# Substitutions in a minibinder against chorismate pyruvate lyase UbiC

The target was chorismate pyruvate lyase UbiC from Gallaecimonas.

Target sequence: MWSDWQWMSTAQVPALTALERDWLLGQGSMTARLKSRSTQFRVQLLGVDDLSLSPHQAQWLGLPTDVTERTVLLLADEAPCIFAKSLWAGPGHPFSGLGEQPLGEKLFDGDQWRRGGIQIAKVRAAELGLDFPDTSLWARCSAFKAEGKPPVWVMEAFLPPIYRLDTL

Starting binder sequence: SYAIYRKMSLEELEEVYEELKRILRRLKRELKEAKEAGDEEATRIVSEAFSAVSRLLDKVVAVMHQKEEQLEEQQ

In silico complex, binder last:
Amino acid sequence: MWSDWQWMSTAQVPALTALERDWLLGQGSMTARLKSRSTQFRVQLLGVDDLSLSPHQAQWLGLPTDVTERTVLLLADEAPCIFAKSLWAGPGHPFSGLGEQPLGEKLFDGDQWRRGGIQIAKVRAAELGLDFPDTSLWARCSAFKAEGKPPVWVMEAFLPPIYRLDTL
Amino acid sequence: SYAIYRKMSLEELEEVYEELKRILRRLKRELKEAKEAGDEEATRIVSEAFSAVSRLLDKVVAVMHQKEEQLEEQQ
């Protein structure tokens, strides 16, 4: 479970390249940013899973034990850039019917959702369950909060193509 | 798989990367032209080629990342 990774505050993260810092610490919508860097942007739905969190995981996330996790790839001109997991209280959450619609459009539309602090982790690619070389990837997570609602968590693992996004 | 690319040097991988990018730029132009002409068969063929070359590029980039990490760890 990605919530068990070794998350660091932005003050604790080791030196990042300028390019890594620009992507990892960016405060705006990842969807909007990838759209601006591509001719075609696409969300590929990999799964929607109902999970039971441990008490420790639930406490760390500020969520009930019964949650829903949505897993997607974000693609810029068919290059996979972000492997993302979103987590919210289940069942029956308003986001449950999202399908392949970008979650960022829901979270950044209007002023209802406020993004909490960004946390950073360096993870082995094997943790993502993707067919990928044995290497490390940067990941970030943050909670989005709205008054009177449980948080929605977003974890984003940054895949190598993101650092080479140039117009073709 | 990644095996063929793992045998290459970073210099060799950079050459493959640049060649695949040139191919993708050409295919992107051809795709735009096919769509503007309303040529559905050409659109399908070029789109399939673009996707196939994109998948090769993704593998190259992933192995380049792995090798760059290995070099940093060795110093």

All structures and binding outcomes described here were computed, and none was measured.

## 1. Tyr17His

Tyr17, in the binder's second helix, lay against target Arg164. Predicted binding under Tyr17His was severely impaired. Histidine still reached Arg164, but its smaller, more polar ring may have supported that side chain less well. The starting design remained the template.

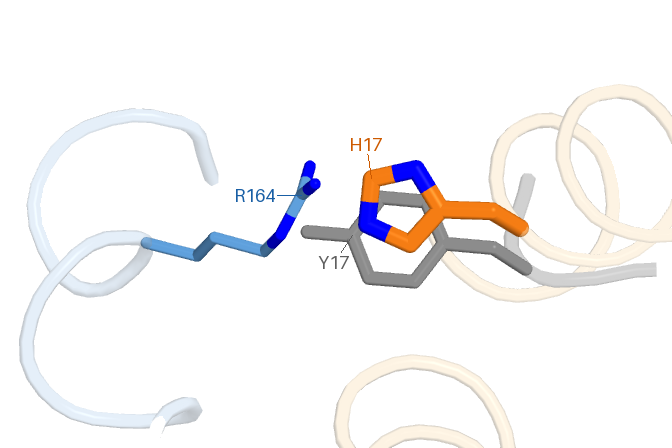
Tyr17His beside target Arg164, with the old side chain in gray, the new one in orange and target residues in blue. Only one of the repeated predictions is pictured each time, with dashes for its possible hydrogen bonds; some don't hold up in repeat predictions, and the text doesn't count them.

## 2. Tyr17Arg

This substitution replaced the same ring beside target Arg164. With Tyr17Arg, the modelled binder held the target far less firmly. No reliable placement emerged, possibly because an aromatic contact had given way to repulsion between two arginines.

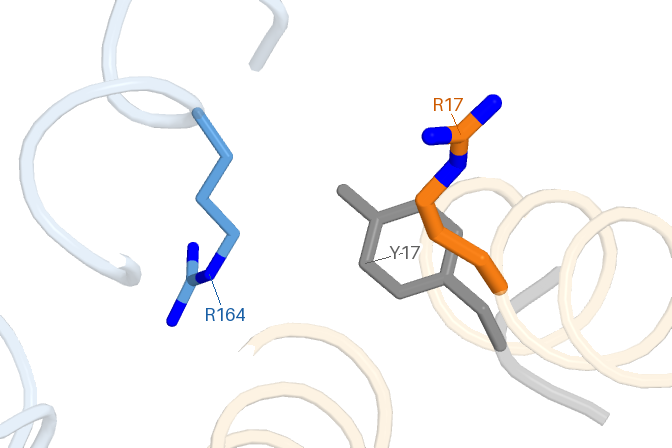
Tyr17Arg beside target Arg164.

## 3. Lys21Gln

Lys21, one turn further along, rested on target Leu168. Lys21Gln left the predicted hold much looser than the template's. Glutamine hydrogen-bonded to target Thr167 instead, and the salt bridge from binder Glu68 to target Arg164 disappeared. A shorter, amide-tipped side chain may suit this site poorly, although the contacts did not establish the cause.

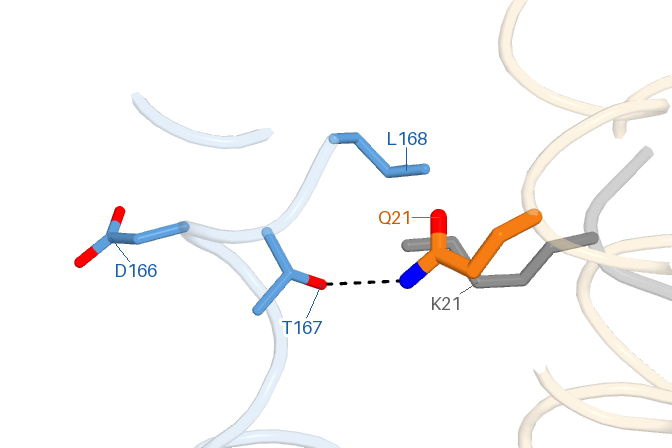
Lys21Gln with target Asp166, Thr167 and Leu168.

## 4. Tyr2Phe + Ser54Thr + Val61Gly

Tyr2, in the first helix, covered target Asp131, Phe132 and Pro133 and hydrogen-bonded to the Asp131 backbone. In the third helix, Ser54 grazed target Asp77 and Glu78, and Val61 sat against Pro160, Pro161 and Arg164. Computed binding was greatly impaired, and the mutant could not be placed with confidence. Glycine, which removes side-chain packing and destabilizes helices, was a plausible but unisolated cause.

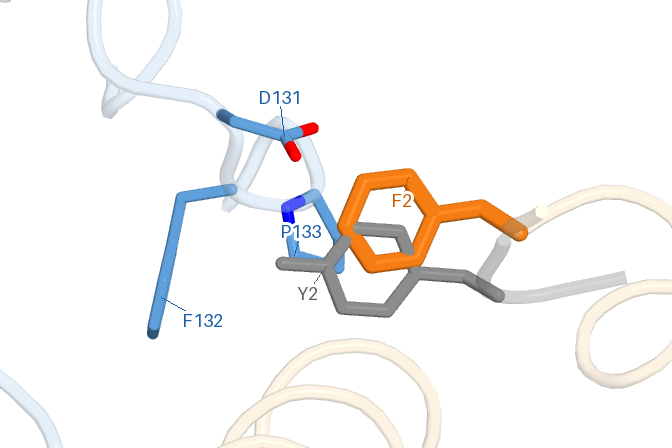
Tyr2Phe with target Asp131, Phe132 and Pro133.

## 5. Arg6Gln

Arg6, in the first helix, had no persistent target contact. With Arg6Gln, the binder was predicted to hold the target more firmly, and this mutant became the template. Glutamine only brushed target Pro133, so contacts did not explain the gain.

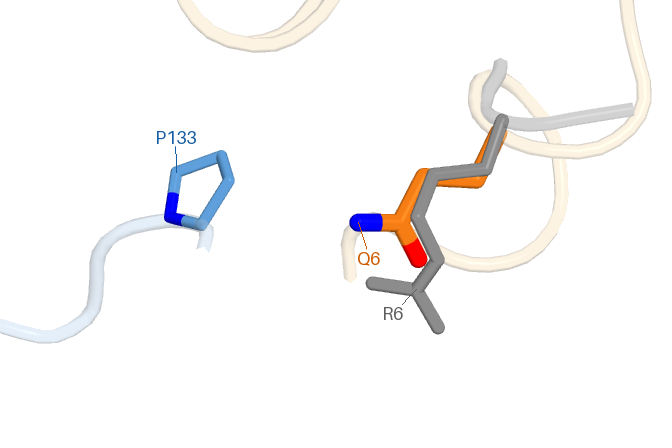
Arg6Gln near target Pro133.

## 6. Tyr2Phe + Lys28Trp + Glu69Asn

Tyr2 lay along target residues 131–133, and Lys28, in the second helix, hydrogen-bonded to target Thr39. Glu69, in the third, formed a salt bridge with target Arg124 and hydrogen bonds with Thr135 and Ser136. The substitutions left the modelled hold far looser, with no dependable binding arrangement. Lost polar bonds or the bulk of tryptophan could have been responsible.

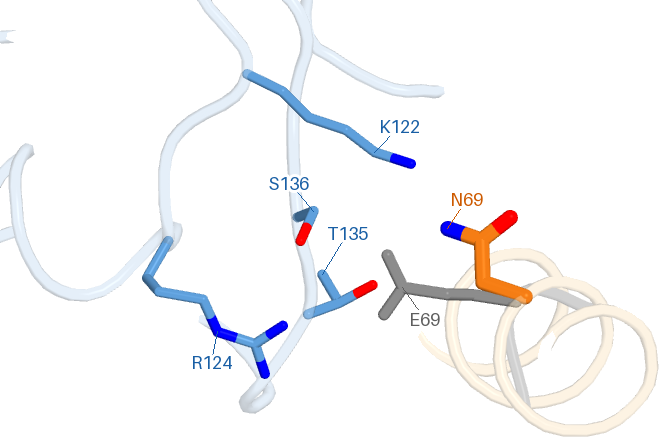
Glu69Asn, laid onto the template's pose, with target Lys122, Arg124, Thr135 and Ser136.

## 7. Val61Ser

Val61 sat against the helical target patch of Pro160, Pro161 and Arg164. Predicted binding under Val61Ser was strongly impaired, and no convincing complex emerged. Serine was probably too small to cover the prolines and offered no charge pairing in compensation.

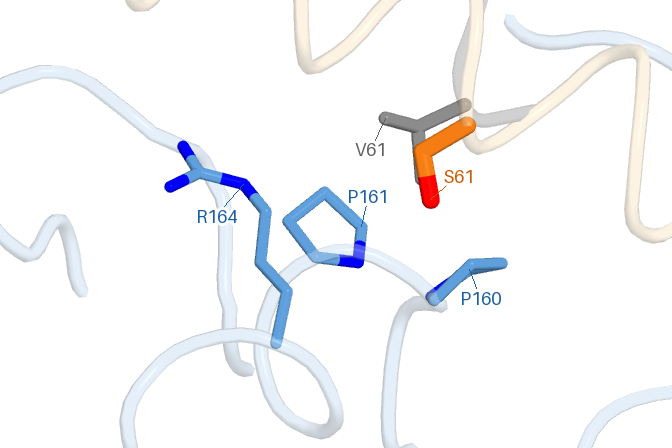
Val61Ser with target Pro160, Pro161 and Arg164.

## 8. Gln6Arg + Tyr17Phe + Arg25Leu

Gln6 skimmed target Pro133, and Tyr17 contacted Arg164 and hydrogen-bonded to Thr167. Arg25, in the second helix, bonded to the target's Thr167 backbone and leaned on Leu168. With these substitutions, the modelled binder held the target much less firmly. Phe17 and Leu25 kept the packing, but both bonds to Thr167 vanished. Reversing the favorable change at position 6 may also have contributed.

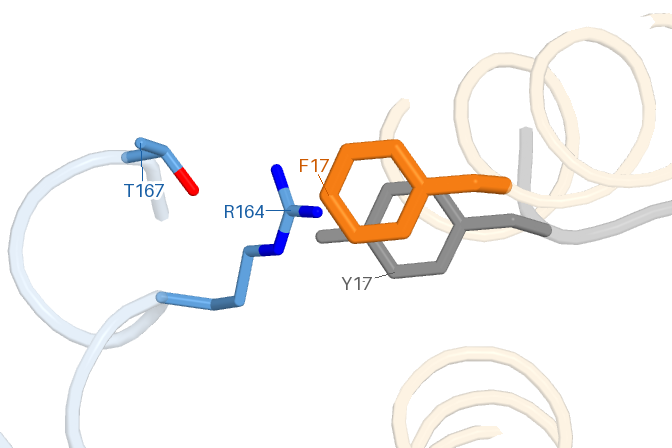
Tyr17Phe with target Arg164 and Thr167.

## 9. Asp58Ala + Glu68Asp + Glu69Ser

In the third helix, Asp58 touched target Pro80, Glu68 paired with Arg164, and Glu69 engaged Arg124, Thr135 and Ser136. The substitutions left the predicted hold tighter, and the mutant became the template. Ala58 settled against target Ala79 and Pro161, Asp68 made no lasting contact, and Ser69 bonded only to Thr135. Since two salt bridges were lost, the gain may have come from removing a carboxylate from nonpolar surroundings at position 58, although this was not tested alone.

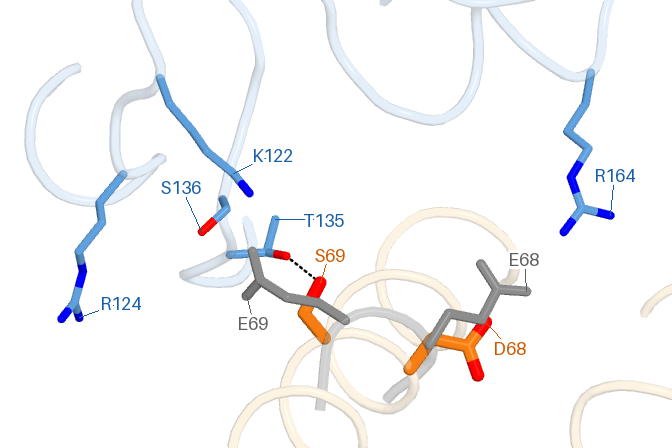
Glu69Ser and Glu68Asp with target Lys122, Arg124, Thr135, Ser136 and Arg164.

## 10. Tyr17Phe

Tyr17 now hydrogen-bonded to target Arg164 and Thr167 while lying against Arg164. Computed binding under Tyr17Phe was essentially preserved, and the template was retained. Phenylalanine kept the packing without either bond, suggesting that the six-membered ring mattered more than the hydroxyl.

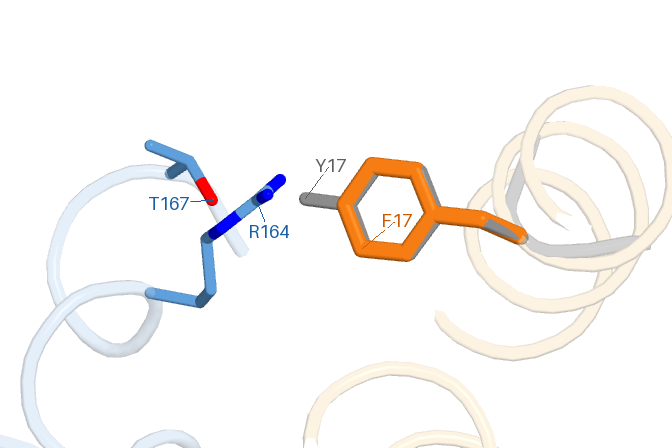
Tyr17Phe alone, with target Arg164 and Thr167.

## 11. Tyr2Phe + Ser51Gln + Gln66Glu

Tyr2 rested on target Phe132 and Pro133. In the third helix, Ser51 touched target Glu78, and Gln66 contacted Pro133, Thr135 and the Asp134 backbone. The mutant was predicted to hold the target about as firmly and was not carried forward. Phe2 kept its contacts, Gln51 added hydrogen bonds to target Thr39 and Asp77, and Glu66 retained only Pro133. Gains and losses may have cancelled.

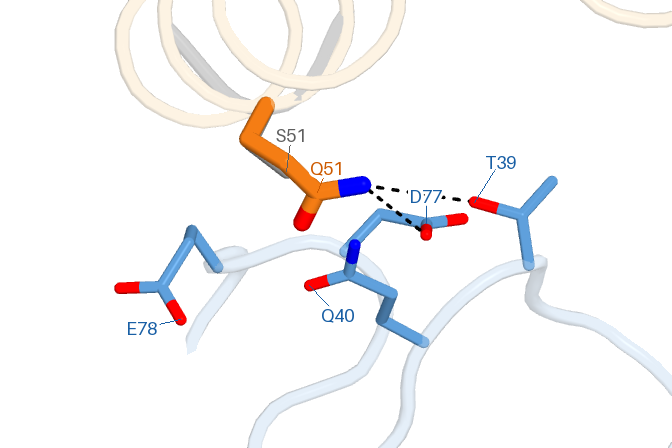
Ser51Gln with target Thr39, Gln40, Asp77 and Glu78.

## 12. Ser51Leu + Met64Gln + Ser69Glu

Along the third helix, Ser51 touched target Glu78, Met64 grazed Arg164, and Ser69 bonded to Thr135. The substitutions left the modelled hold tighter, giving a new template. Leu51 spread across target Gln40, Asp77 and Glu78, and Gln64 hydrogen-bonded to Arg164. Glu69 recovered its salt bridge to target Arg124 and its bonds to Ser136. Broader packing and added polar bonds could each have helped.

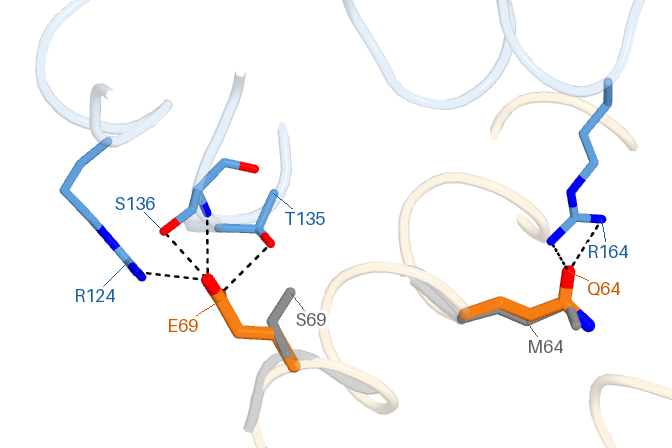
Ser69Glu and Met64Gln with target Arg124, Thr135, Ser136 and Arg164.

## 13. Glu69Trp

Glu69 made polar bonds to target Arg124, Thr135 and Ser136. Predicted binding under Glu69Trp was roughly preserved, and the template stood. Tryptophan lay across those residues and Asp134, its broad surface apparently compensating for the lost bonds.

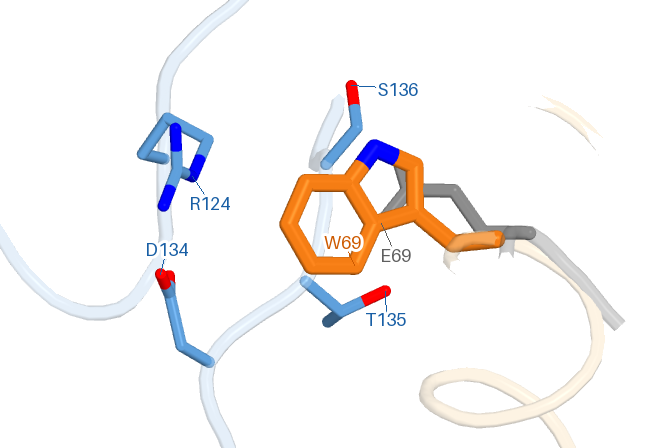
Glu69Trp with target Arg124, Asp134, Thr135 and Ser136.

## 14. Arg55Asn

Arg55, in the third helix, lay against target Glu78 and formed a salt bridge with it. With Arg55Asn, the modelled binder held the target about as firmly, so Arg55 was kept. Asparagine maintained contact and bonded to the Glu78 backbone, suggesting that the charge pair was replaceable.

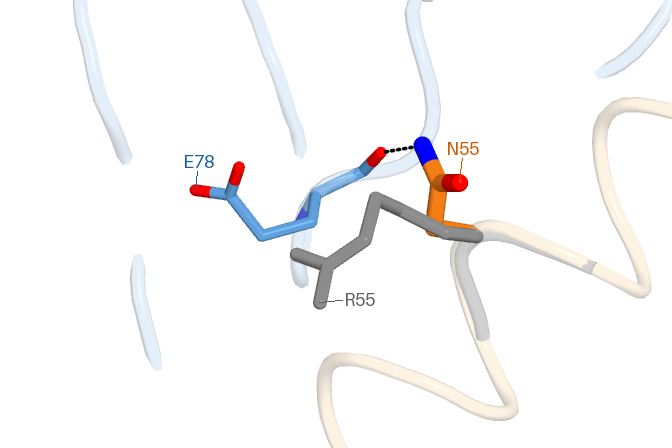
Arg55Asn beside target Glu78.

## 15. Gln6Val + Lys21Met + Val61Asp

Gln6 brushed target Pro133, Lys21 rested on Leu168, and Val61 met Pro160, Pro161 and Arg164. The substitutions left the predicted hold much as it was and were not adopted. Val6 had no stable contact, and Met21 made only glancing ones. Asp61 kept valine's partners and added a salt bridge to target Arg164, which may explain why it was tolerated here when serine had not been in an earlier template.

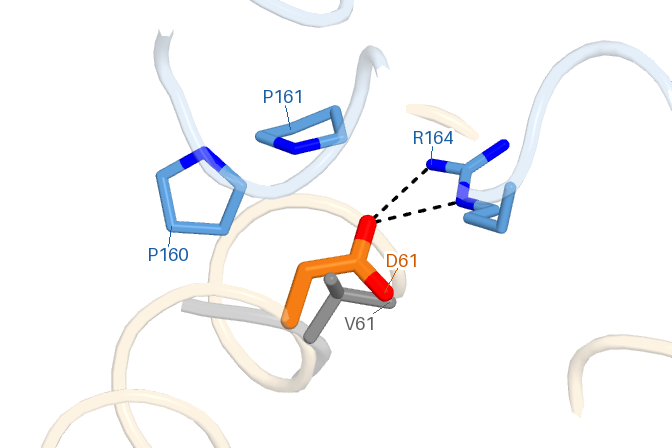
Val61Asp with target Pro160, Pro161 and Arg164.

## 16. Tyr2Arg + Leu51Ile + Ala62Gln

Tyr2 covered target residues 131–133, and Leu51 spanned Gln40, Asp77 and Glu78. Ala62, in the third helix, sat against target Phe132 and Pro133. Computed binding was severely impaired. Arg2 paired with target Asp131 but lost Phe132, Ile51 kept leucine's partners, and Gln62 extended to Pro161. Binder residues 65, 66 and 69 lost hydrogen bonds to target Asp134 or Thr135. Crowding at position 62 or loss of the ring at position 2 may have disturbed this loop.

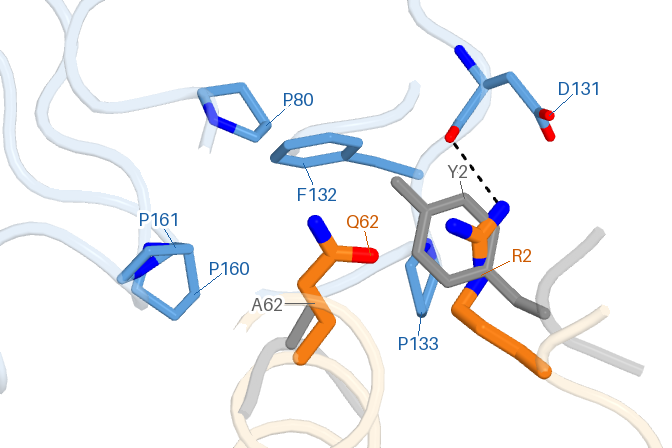
Tyr2Arg and Ala62Gln with target Pro80, Asp131, Phe132, Pro133, Pro160 and Pro161.

## 17. Gln6Val + Gln66Met + Glu69Asp

Gln6 and Gln66 touched target Pro133, Gln66 also bonded to the Asp134 backbone, and Glu69 engaged Arg124, Thr135 and Ser136. The mutant was predicted to hold the target about as firmly, leaving the template unchanged. Val6 had no steady partner, and Met66 traded the backbone bond for packing against target Thr135. Asp69 kept the polar network and binder Glu73 also paired with target Arg124, which probably limited any loss.

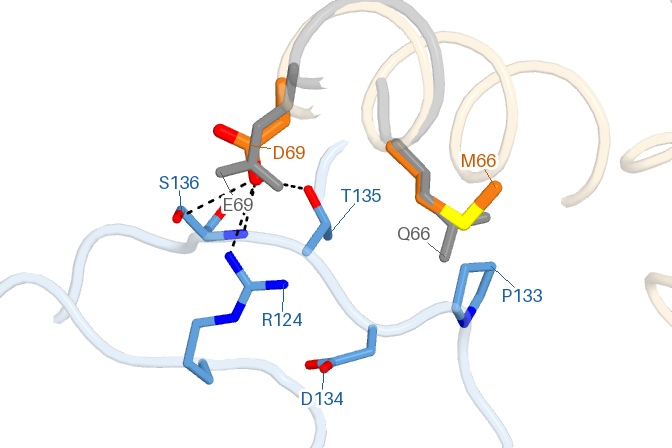
Glu69Asp and Gln66Met with target Arg124, Pro133, Asp134, Thr135 and Ser136.

## 18. Phe50Thr + Arg55Lys + His65Lys

In the third helix, Phe50 lay against target Thr39 and Asp77, and Arg55 paired with Glu78. His65 contacted target Pro160 and hydrogen-bonded to Thr135. The substitutions left the modelled hold far looser, and the template was retained. Thr50 touched only target Glu78, Lys55 disengaged, and Lys65 shifted from Pro160 toward Ser136. Losing two rings was a likely cause, although no substitution was isolated.

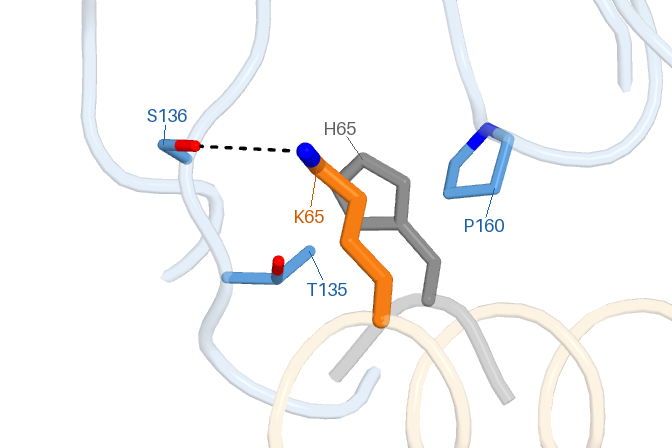
His65Lys with target Thr135, Ser136 and Pro160.

## Final design

The best design was mutant 12, which differed from the start by Arg6Gln + Ser51Leu + Asp58Ala + Met64Gln + Glu68Asp. Its predicted binding was far better than the starting design's, and its interface was modelled with confidence.

Final binder sequence: SYAIYQKMSLEELEEVYEELKRILRRLKRELKEAKEAGDEEATRIVSEAFLAVSRLLAKVVAVQHQKDEQLEEQQ

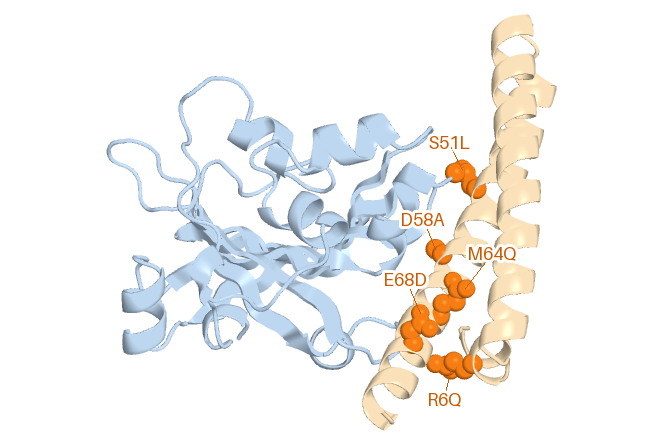
The final complex, with the target in pale blue, the binder in pale orange and side chains that differ from the start as orange spheres.

## What the predictions favored

The target patch of Pro160, Pro161 and Arg164 appeared central. Beside it, the predictions favored tyrosine or phenylalanine at binder position 17 and valine at 61, with aspartate tolerated there in one combination. Alanine at 58 and glutamine at 64 each accompanied a gain.

Along target residues 131–136, the favored binder had an aromatic ring at 2, alanine at 62 and histidine at 65. Position 69 was permissive, accepting a carboxylate paired with target Arg124 or a broad aromatic face. Near target Asp77 and Glu78, the best design used binder Phe50 and Leu51, with arginine or asparagine serving equally at 55. Binder Lys21 and Arg25 engaged the target's C-terminal Thr167 and Leu168.

The clearest substitutions to avoid were histidine or arginine at 17, glutamine at 21 and serine at 61, and glutamine was preferred to arginine at 6. Glycine at 61, a larger residue at 62, and replacement of the rings at 2, 50 or 65 by non-aromatic side chains were disfavored only in combinations, so those warnings were less certain.